# Reshaping a minibinder against Gloeobacter Gsr1210

A long helix that mixes leucines with charged side chains poses a chemical problem: a partner must cover the greasy surface while leaving nearby charges paired or in water. The Gsr1210 protein from Gloeobacter presented such a helix, preceded by a loop. All structures and binding effects described here were computed, and none was measured.

Target sequence: MSHEPIKLLVDDKTHERHLENLRQATESLRALNAELALIEAELDRRYEDSPIGQFHARRRRGNGAPPVQE

Starting minibinder, 93 residues: DEELSLRELLEEYKEAAEEFVRAYEERTINSPENFEAKINRLNAIRKQLLKRIKEESERGKREPEKAELLKKLIKAIEKLGEAFKEAIEHLAN

The two are predicted to dock like this:
């Protein structure tokens, strides 16, 4: 017959509690994603400082390499 | 080529979650089709996230700080899913 809007079956206090739970969980996800970015940056830095990483960096810049690349 | 990184999937999930939260807050979920579409998107991204986290955990066992973070990510994804489940139970006619 008709398409009625979905209605909330909760009082305002319960609705606000659900919103607070959703906001807290979403913020936790944001915080963990930021922490993941920091950890991945640290792992990249350790690779760049490692003998293997420095070996590859030297091959890009000089020893037998073609002209400087991007 | 079309594979998103773990961080890109997390950002996509956060955006989908925020869209749901905004619609829930404003009480503007106005049709069953829009409601189901938002839930299906959240579930699809969640499935990809959990699969990717499992793959990253298997590849990165030698990196204990990342392994611990990945465990926290699983728990956060589960907690957000439970918060959605509770909110959804109170949208019925």
């Amino acid at each position: 017959m008709s398409h009625e809007p979905i209605k909330l079956l909760v009082d305002d206090k319960t609705h606000e509690r659900h919103l607070e739970n959703l906001r807290q969980a979403t913020e936790s996800l944001r915080a963990l994603n930021a922490e993941l970015a920091l950890i991945e940056a640290e792992l990249d830095r350790r690779y760049e400082d490692s003998p293997i990483g420095q070996f590859h960096a030297r091959r890009r810049r000089g020893n037998g390499a073609p002209p400087v690349q991007e | 080529d079309e594979e998103l990184s773990l961080r890109e999937l997390l950002e996509e999930y956060k955006e989908a979650a925020e869209e749901f939260v905004r619609a829930y807050e404003e009480r503007t979920i106005n049709s069953p089709e829009n409601f189901e579409a938002k839930i299906n998107r959240l579930n699809a991204i969640r499935k990809q996230l959990l699969k990717r986290i499992k793959e990253e955990s298997e590849r990165g066992k030698r990196e204990p700080e990342k392994a611990e973070l990945l465990k926290k990510l699983i728990k956060a994804i589960e907690k957000l899913g439970e918060a959605f489940k509770e909110a959804i139970e109170h949208l019925a006619n």

Binder helices 1 and 3 lay along the target helix. Each design was made from, and compared with, the best so far, called the incumbent.

## E63K

Binder loop residue E63 rested against target L43. In a word, the prediction for E63K was neutral. Lysine kept that contact, suggesting that the carbon stem common to both side chains mattered more than the charge.

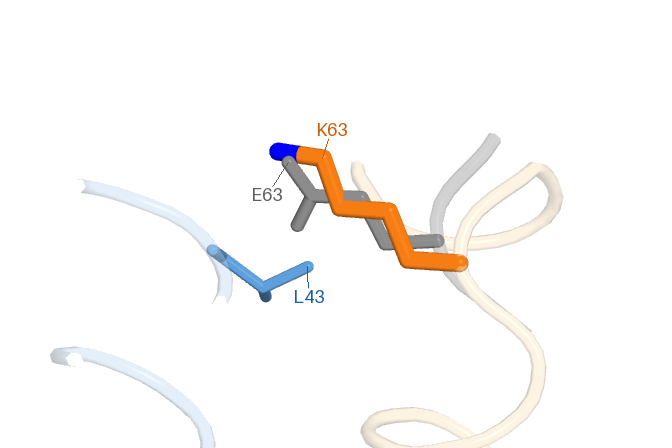
E63K beside target L43, with the old side chain gray, the new one orange and the target blue. The close-ups each come from a single predicted structure, whose polar contacts are dashed; only those that persist from model to model count as bonds in the text.

## A83L and A87F

In binder helix 3, A83 met target N21 and L22, while A87 grazed target H18 and L22. Predicted affinity after both replacements turned out lower. Leucine kept the same partners and phenylalanine made fuller contact. The added bulk may have crowded closely spaced helices, though neither replacement was tested alone.

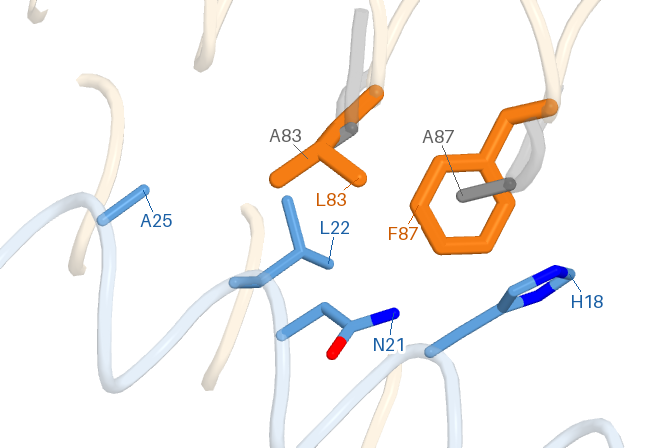
A83L and A87F with target H18, N21, L22 and A25.

## E65R and K72E

On binder helix 3, E65 skimmed target I39 and K72 leaned on target L32. Modelled with the target, the double variant seemed no different as a binder. Glutamate preserved the leucine contact. Arginine settled onto target I39 but approached the positive target R46, so repulsion perhaps offset the added packing.

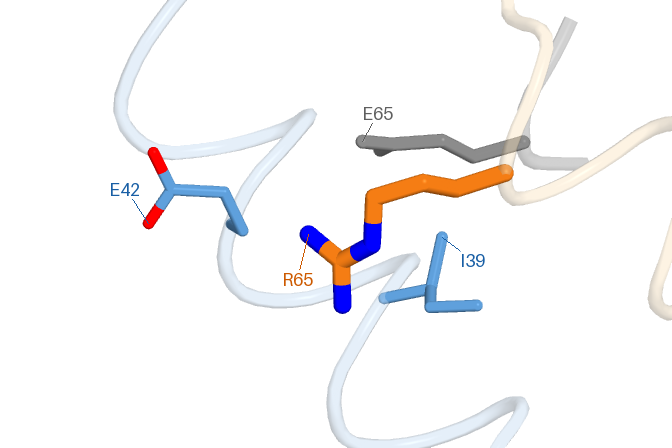
E65R with target I39 and E42.

## L69V

This replacement shortened binder L69, which sat in helix 3 against target E35, L36 and I39. The computed outcome for binding was no change. Valine reached the same residues, so a smaller hydrophobic group apparently sufficed.

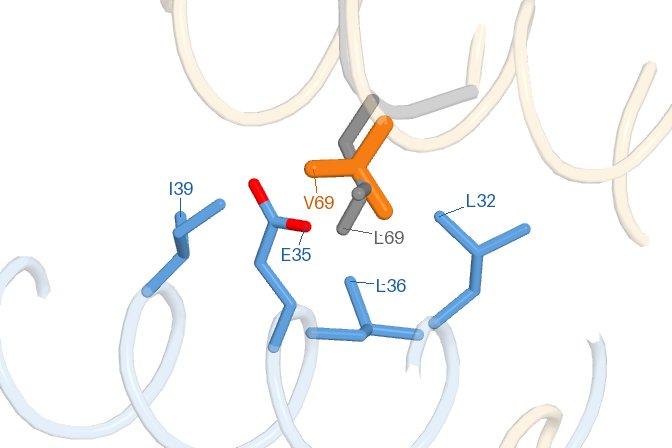
L69V with target L32, E35, L36 and I39.

## E86P

Binder E86, in helix 3, lightly brushed target H18 and N21. Carrying E86P, the binder was predicted to bind less well than the incumbent. Proline did contact target H18, but it lacks the amide hydrogen that helical hydrogen bonding requires and probably disturbed the helix.

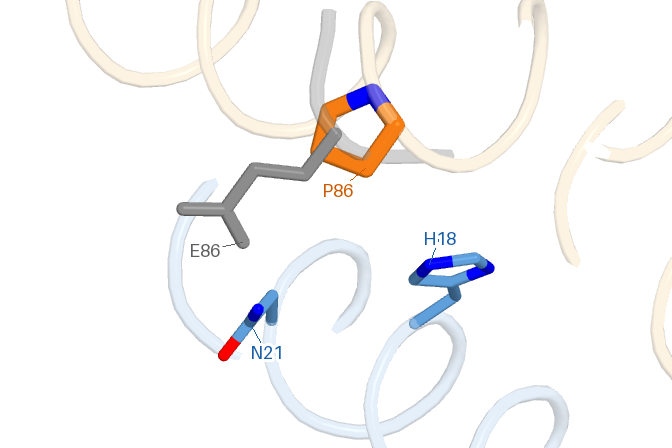
E86P with target H18 and N21.

## I77V and E86Q

Both helix 3 residues were marginal contacts, binder I77 near target L29 and binder E86 near target H18 and N21. With these replacements, predicted affinity matched the incumbent's. The contacts stayed faint. Tolerance of glutamine suggested that proline's penalty had come from the backbone rather than the lost charge.

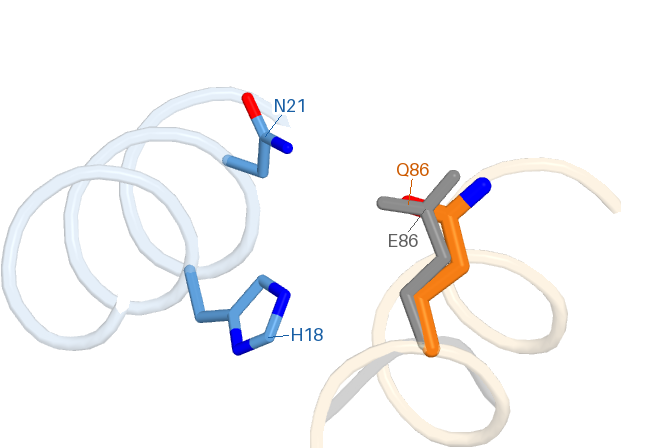
E86Q with target H18 and N21.

## S31D and A76P

Binder loop residue S31 had no lasting target contact, and A76 in helix 3 just reached target S28 and L32. The prediction for this pair, in a word, was worse. Aspartate stayed out of contact, while proline pressed against both target residues and binder K72 lost target L32. Proline within a helix was again the likely cause, although it was not isolated.

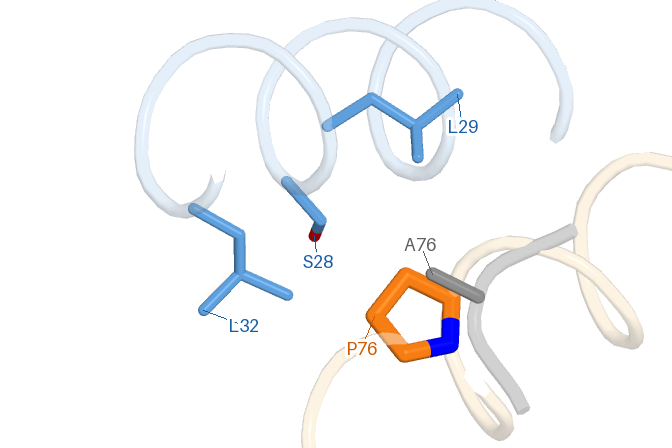
A76P with target S28, L29 and L32.

## K14I and R27Y

Binder K14, in helix 1, lay against target R30. Binder loop residue R27 formed a salt bridge with target D12 and touched target H15. Computed affinity following these replacements turned out higher, and this design became the incumbent.

Isoleucine covered target L29 as well as R30, and binder E18 gained a salt bridge to that arginine. Tyrosine traded the old contacts for target L8. Removing a positive charge beside an arginine and covering more leucine surface could both have helped, but the credit belonged to the pair.

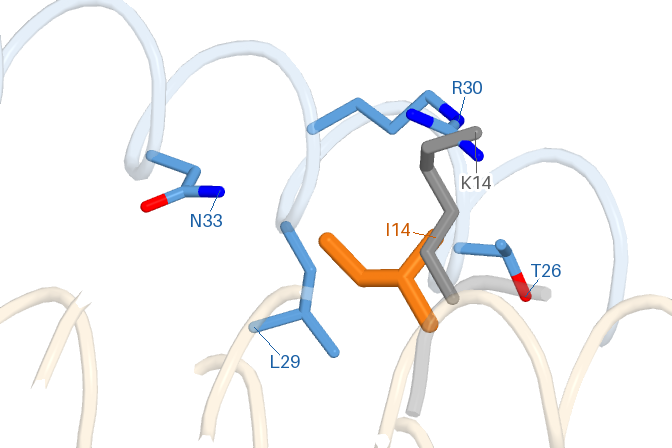
K14I with target T26, L29, R30 and N33.

## Y24V

Binder Y24, in helix 1, nestled among target H15, H18 and L19, hydrogen bonding with both histidines. In the modelled complex, the Y24V variant appeared to be a weaker binder. Valine retained only target L19, while binder F20 lost target L22 and binder Y27 lost target L8. The tyrosine probably both anchored this region and positioned its neighbours.

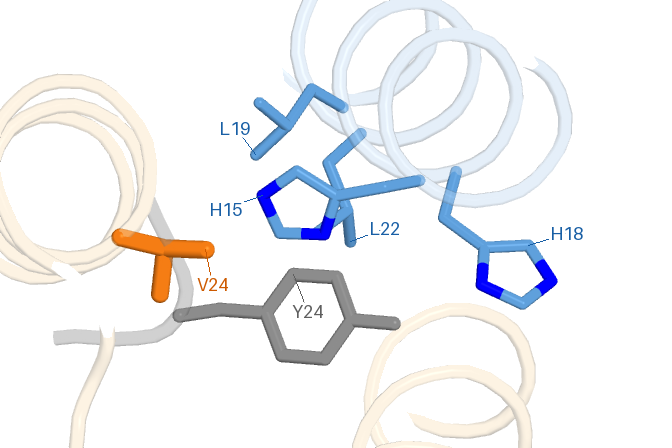
Y24V with target H15, H18, L19 and L22.

## H90A

Alanine replaced binder H90, which touched target V10 and H18 from the end of helix 3. The predicted outcome was an improvement, and H90A joined K14I and R27Y in the incumbent.

Alanine kept target V10 and formed a backbone-to-backbone hydrogen bond with target L9. Binder Y24 also gained target L8, and binder Y27 gained target I6. Removing the ring plausibly let the target loop draw closer, illustrating how a smaller side chain can add interactions.

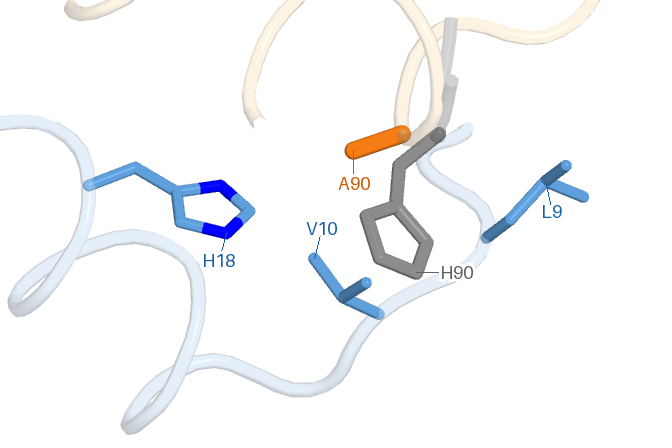
H90A with target L9, V10 and H18.

## L10T and E11D

In binder helix 1, L10 contacted target L29 and N33, and E11 grazed that asparagine. Carrying both replacements, the binder was unchanged in predicted binding. Threonine kept both partners and aspartate hydrogen bonded to target N33. Binder R7, however, lost target L36 and a salt bridge to target E40, possibly cancelling any gain.

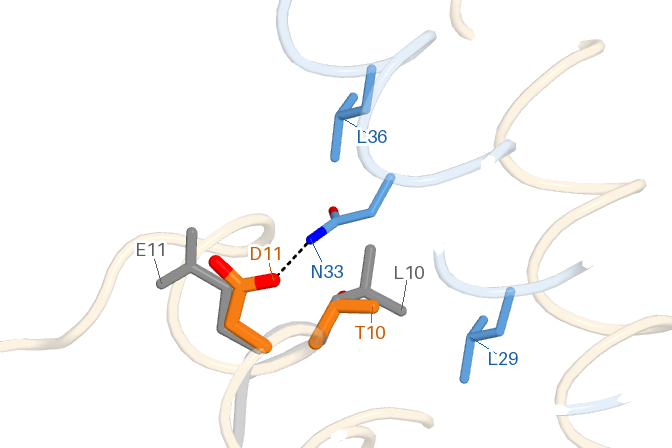
L10T and E11D with target L29, N33 and L36.

## V21R

Binder V21, in helix 1, sat against target L22. With arginine there, computed affinity stayed level with the incumbent's. The longer side chain kept that contact and reached target R23, which lost its salt bridge to binder E25. Either the effects balanced or neither mattered much.

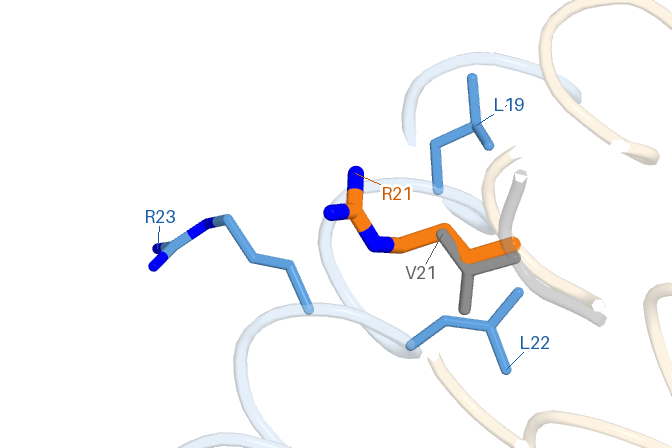
V21R with target L19, L22 and R23.

## E25A

Binder E25, in helix 1, touched target L19 and paired with target R23. Neutral best summed up the prediction for E25A. Alanine kept the leucine contact without the salt bridge, which suggested that the ion pair contributed little, as is common when water competes for the charges.

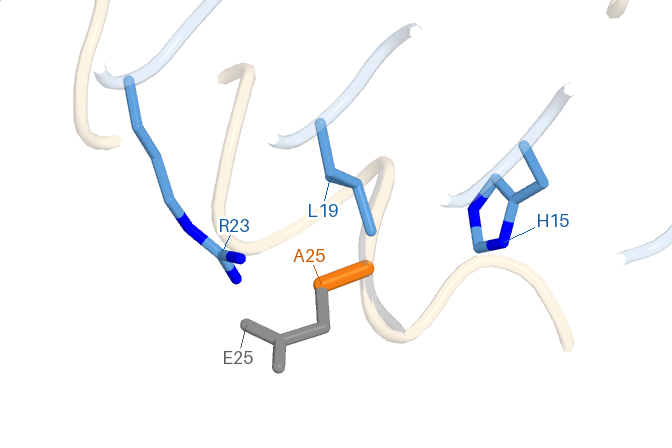
E25A with target H15, L19 and R23.

## N30V

Binder loop residue N30 only brushed target I6. Predicted affinity following N30V came out unchanged. Valine remained just as peripheral. Binder L91 gained target I6 and binder A92 made a backbone hydrogen bond with target K7, but binder Y27 lost target I6, perhaps an even exchange.

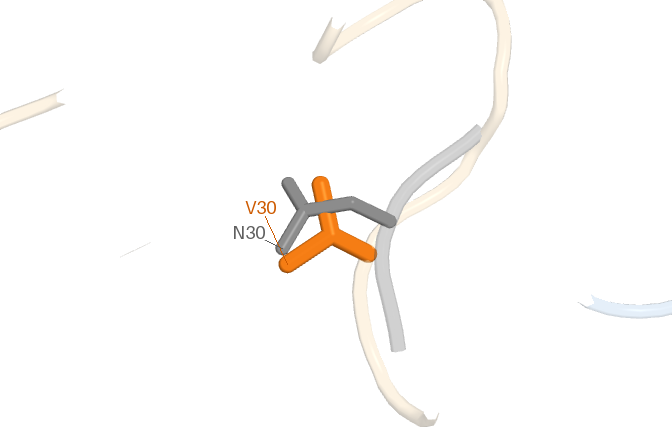
N30V, with no target residue near enough to be drawn.

## E63Y and E65L

In the incumbent, binder loop residue E63 touched target L43, and E65 in helix 3 formed a salt bridge with target R46. The modelled variant seemed neither a stronger nor a weaker binder. Tyrosine kept the leucine contact, while the new leucine lost the bridge and scarcely reached target I39. This end of the interface appeared permissive.

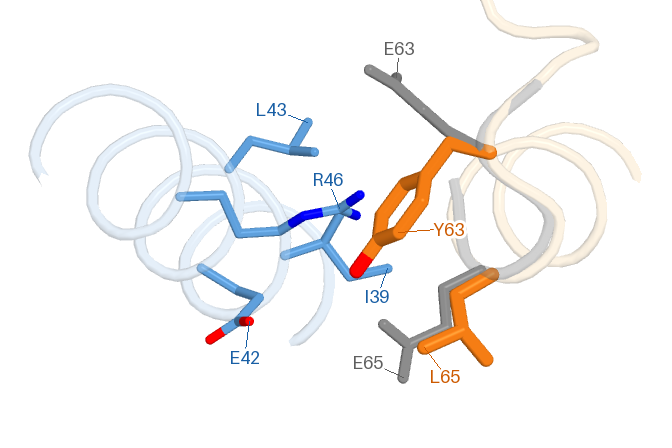
E63Y and E65L with target I39, E42, L43 and R46.

## A83D

This replacement put a charge at binder A83, in helix 3 against target N21 and L22. The computed result was no change in binding. Aspartate kept both contacts, perhaps because it was short enough to fit and had a polar neighbour.

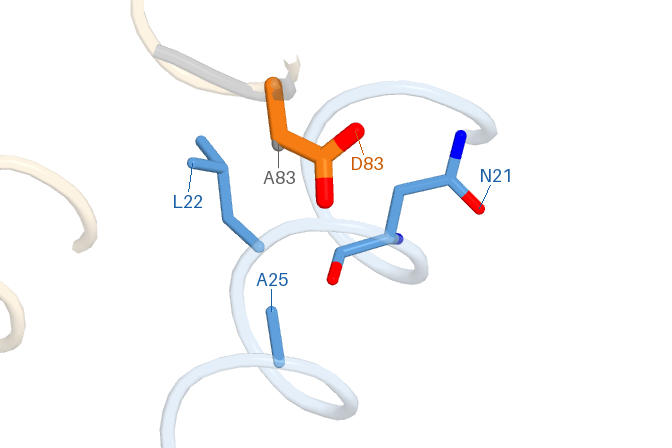
A83D with target N21, L22 and A25.

## F35Q and A87S

Binder F35, in helix 2, lay against target I6, while A87 in helix 3 skimmed target H18 and L22. With both replacements, predicted binding was impaired relative to the incumbent. The new residues kept those contacts, but binder Y27 and P32 both lost target I6. Glutamine may have loosened a hydrophobic cluster, although serine could also have contributed.

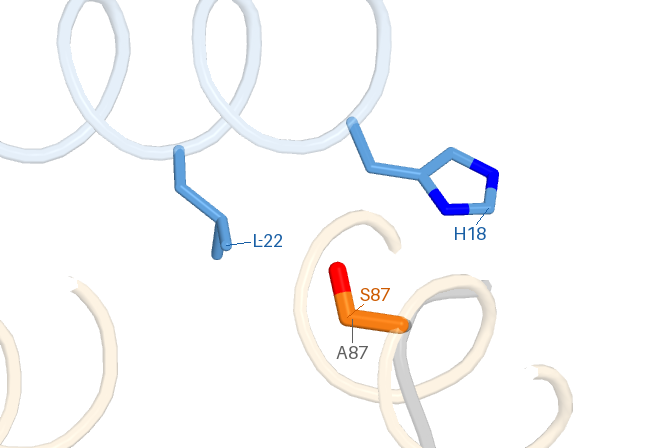
A87S with target H18 and L22.

## K14I, R27Y and H90A together

The best design carried these three replacements and was predicted to bind far better than the starting minibinder, with a confidently modelled interface.

Final sequence: DEELSLRELLEEYIEAAEEFVRAYEEYTINSPENFEAKINRLNAIRKQLLKRIKEESERGKREPEKAELLKKLIKAIEKLGEAFKEAIEALAN

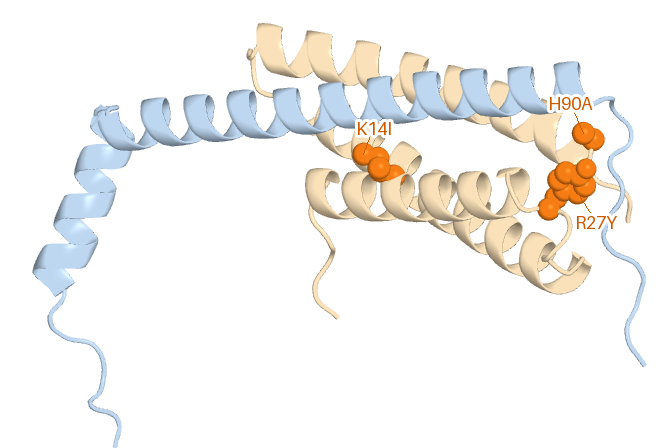
The final complex, with the target pale blue, the binder pale orange and the K14I, R27Y and H90A side chains as orange spheres.

Along the target helix, the predictions favored hydrophobic cover for its leucines. Binder F20, V21 and F84 met target L22; binder L10, Y13 and I14 met target L29; and binder L6, L69 and L73 covered target L32 and L36. Several of these were never varied, so their importance was inferred from contacts alone.

Near the target loop, the predictions favored binder Y24, with its ring and hydrogen bonds, and a small residue at binder position 90. Binder Y27 and F35 supplied aromatic surface there, although the evidence for them, as for I14, came from paired replacements.

The predictions disfavored shrinking binder Y24 to valine, both designs with proline in helix 3, and both pairs that replaced binder A87. Charge changes at binder positions 25, 63 and 65 made little difference. Overall, the models favored intact helices, covered leucines and room for the target loop to approach.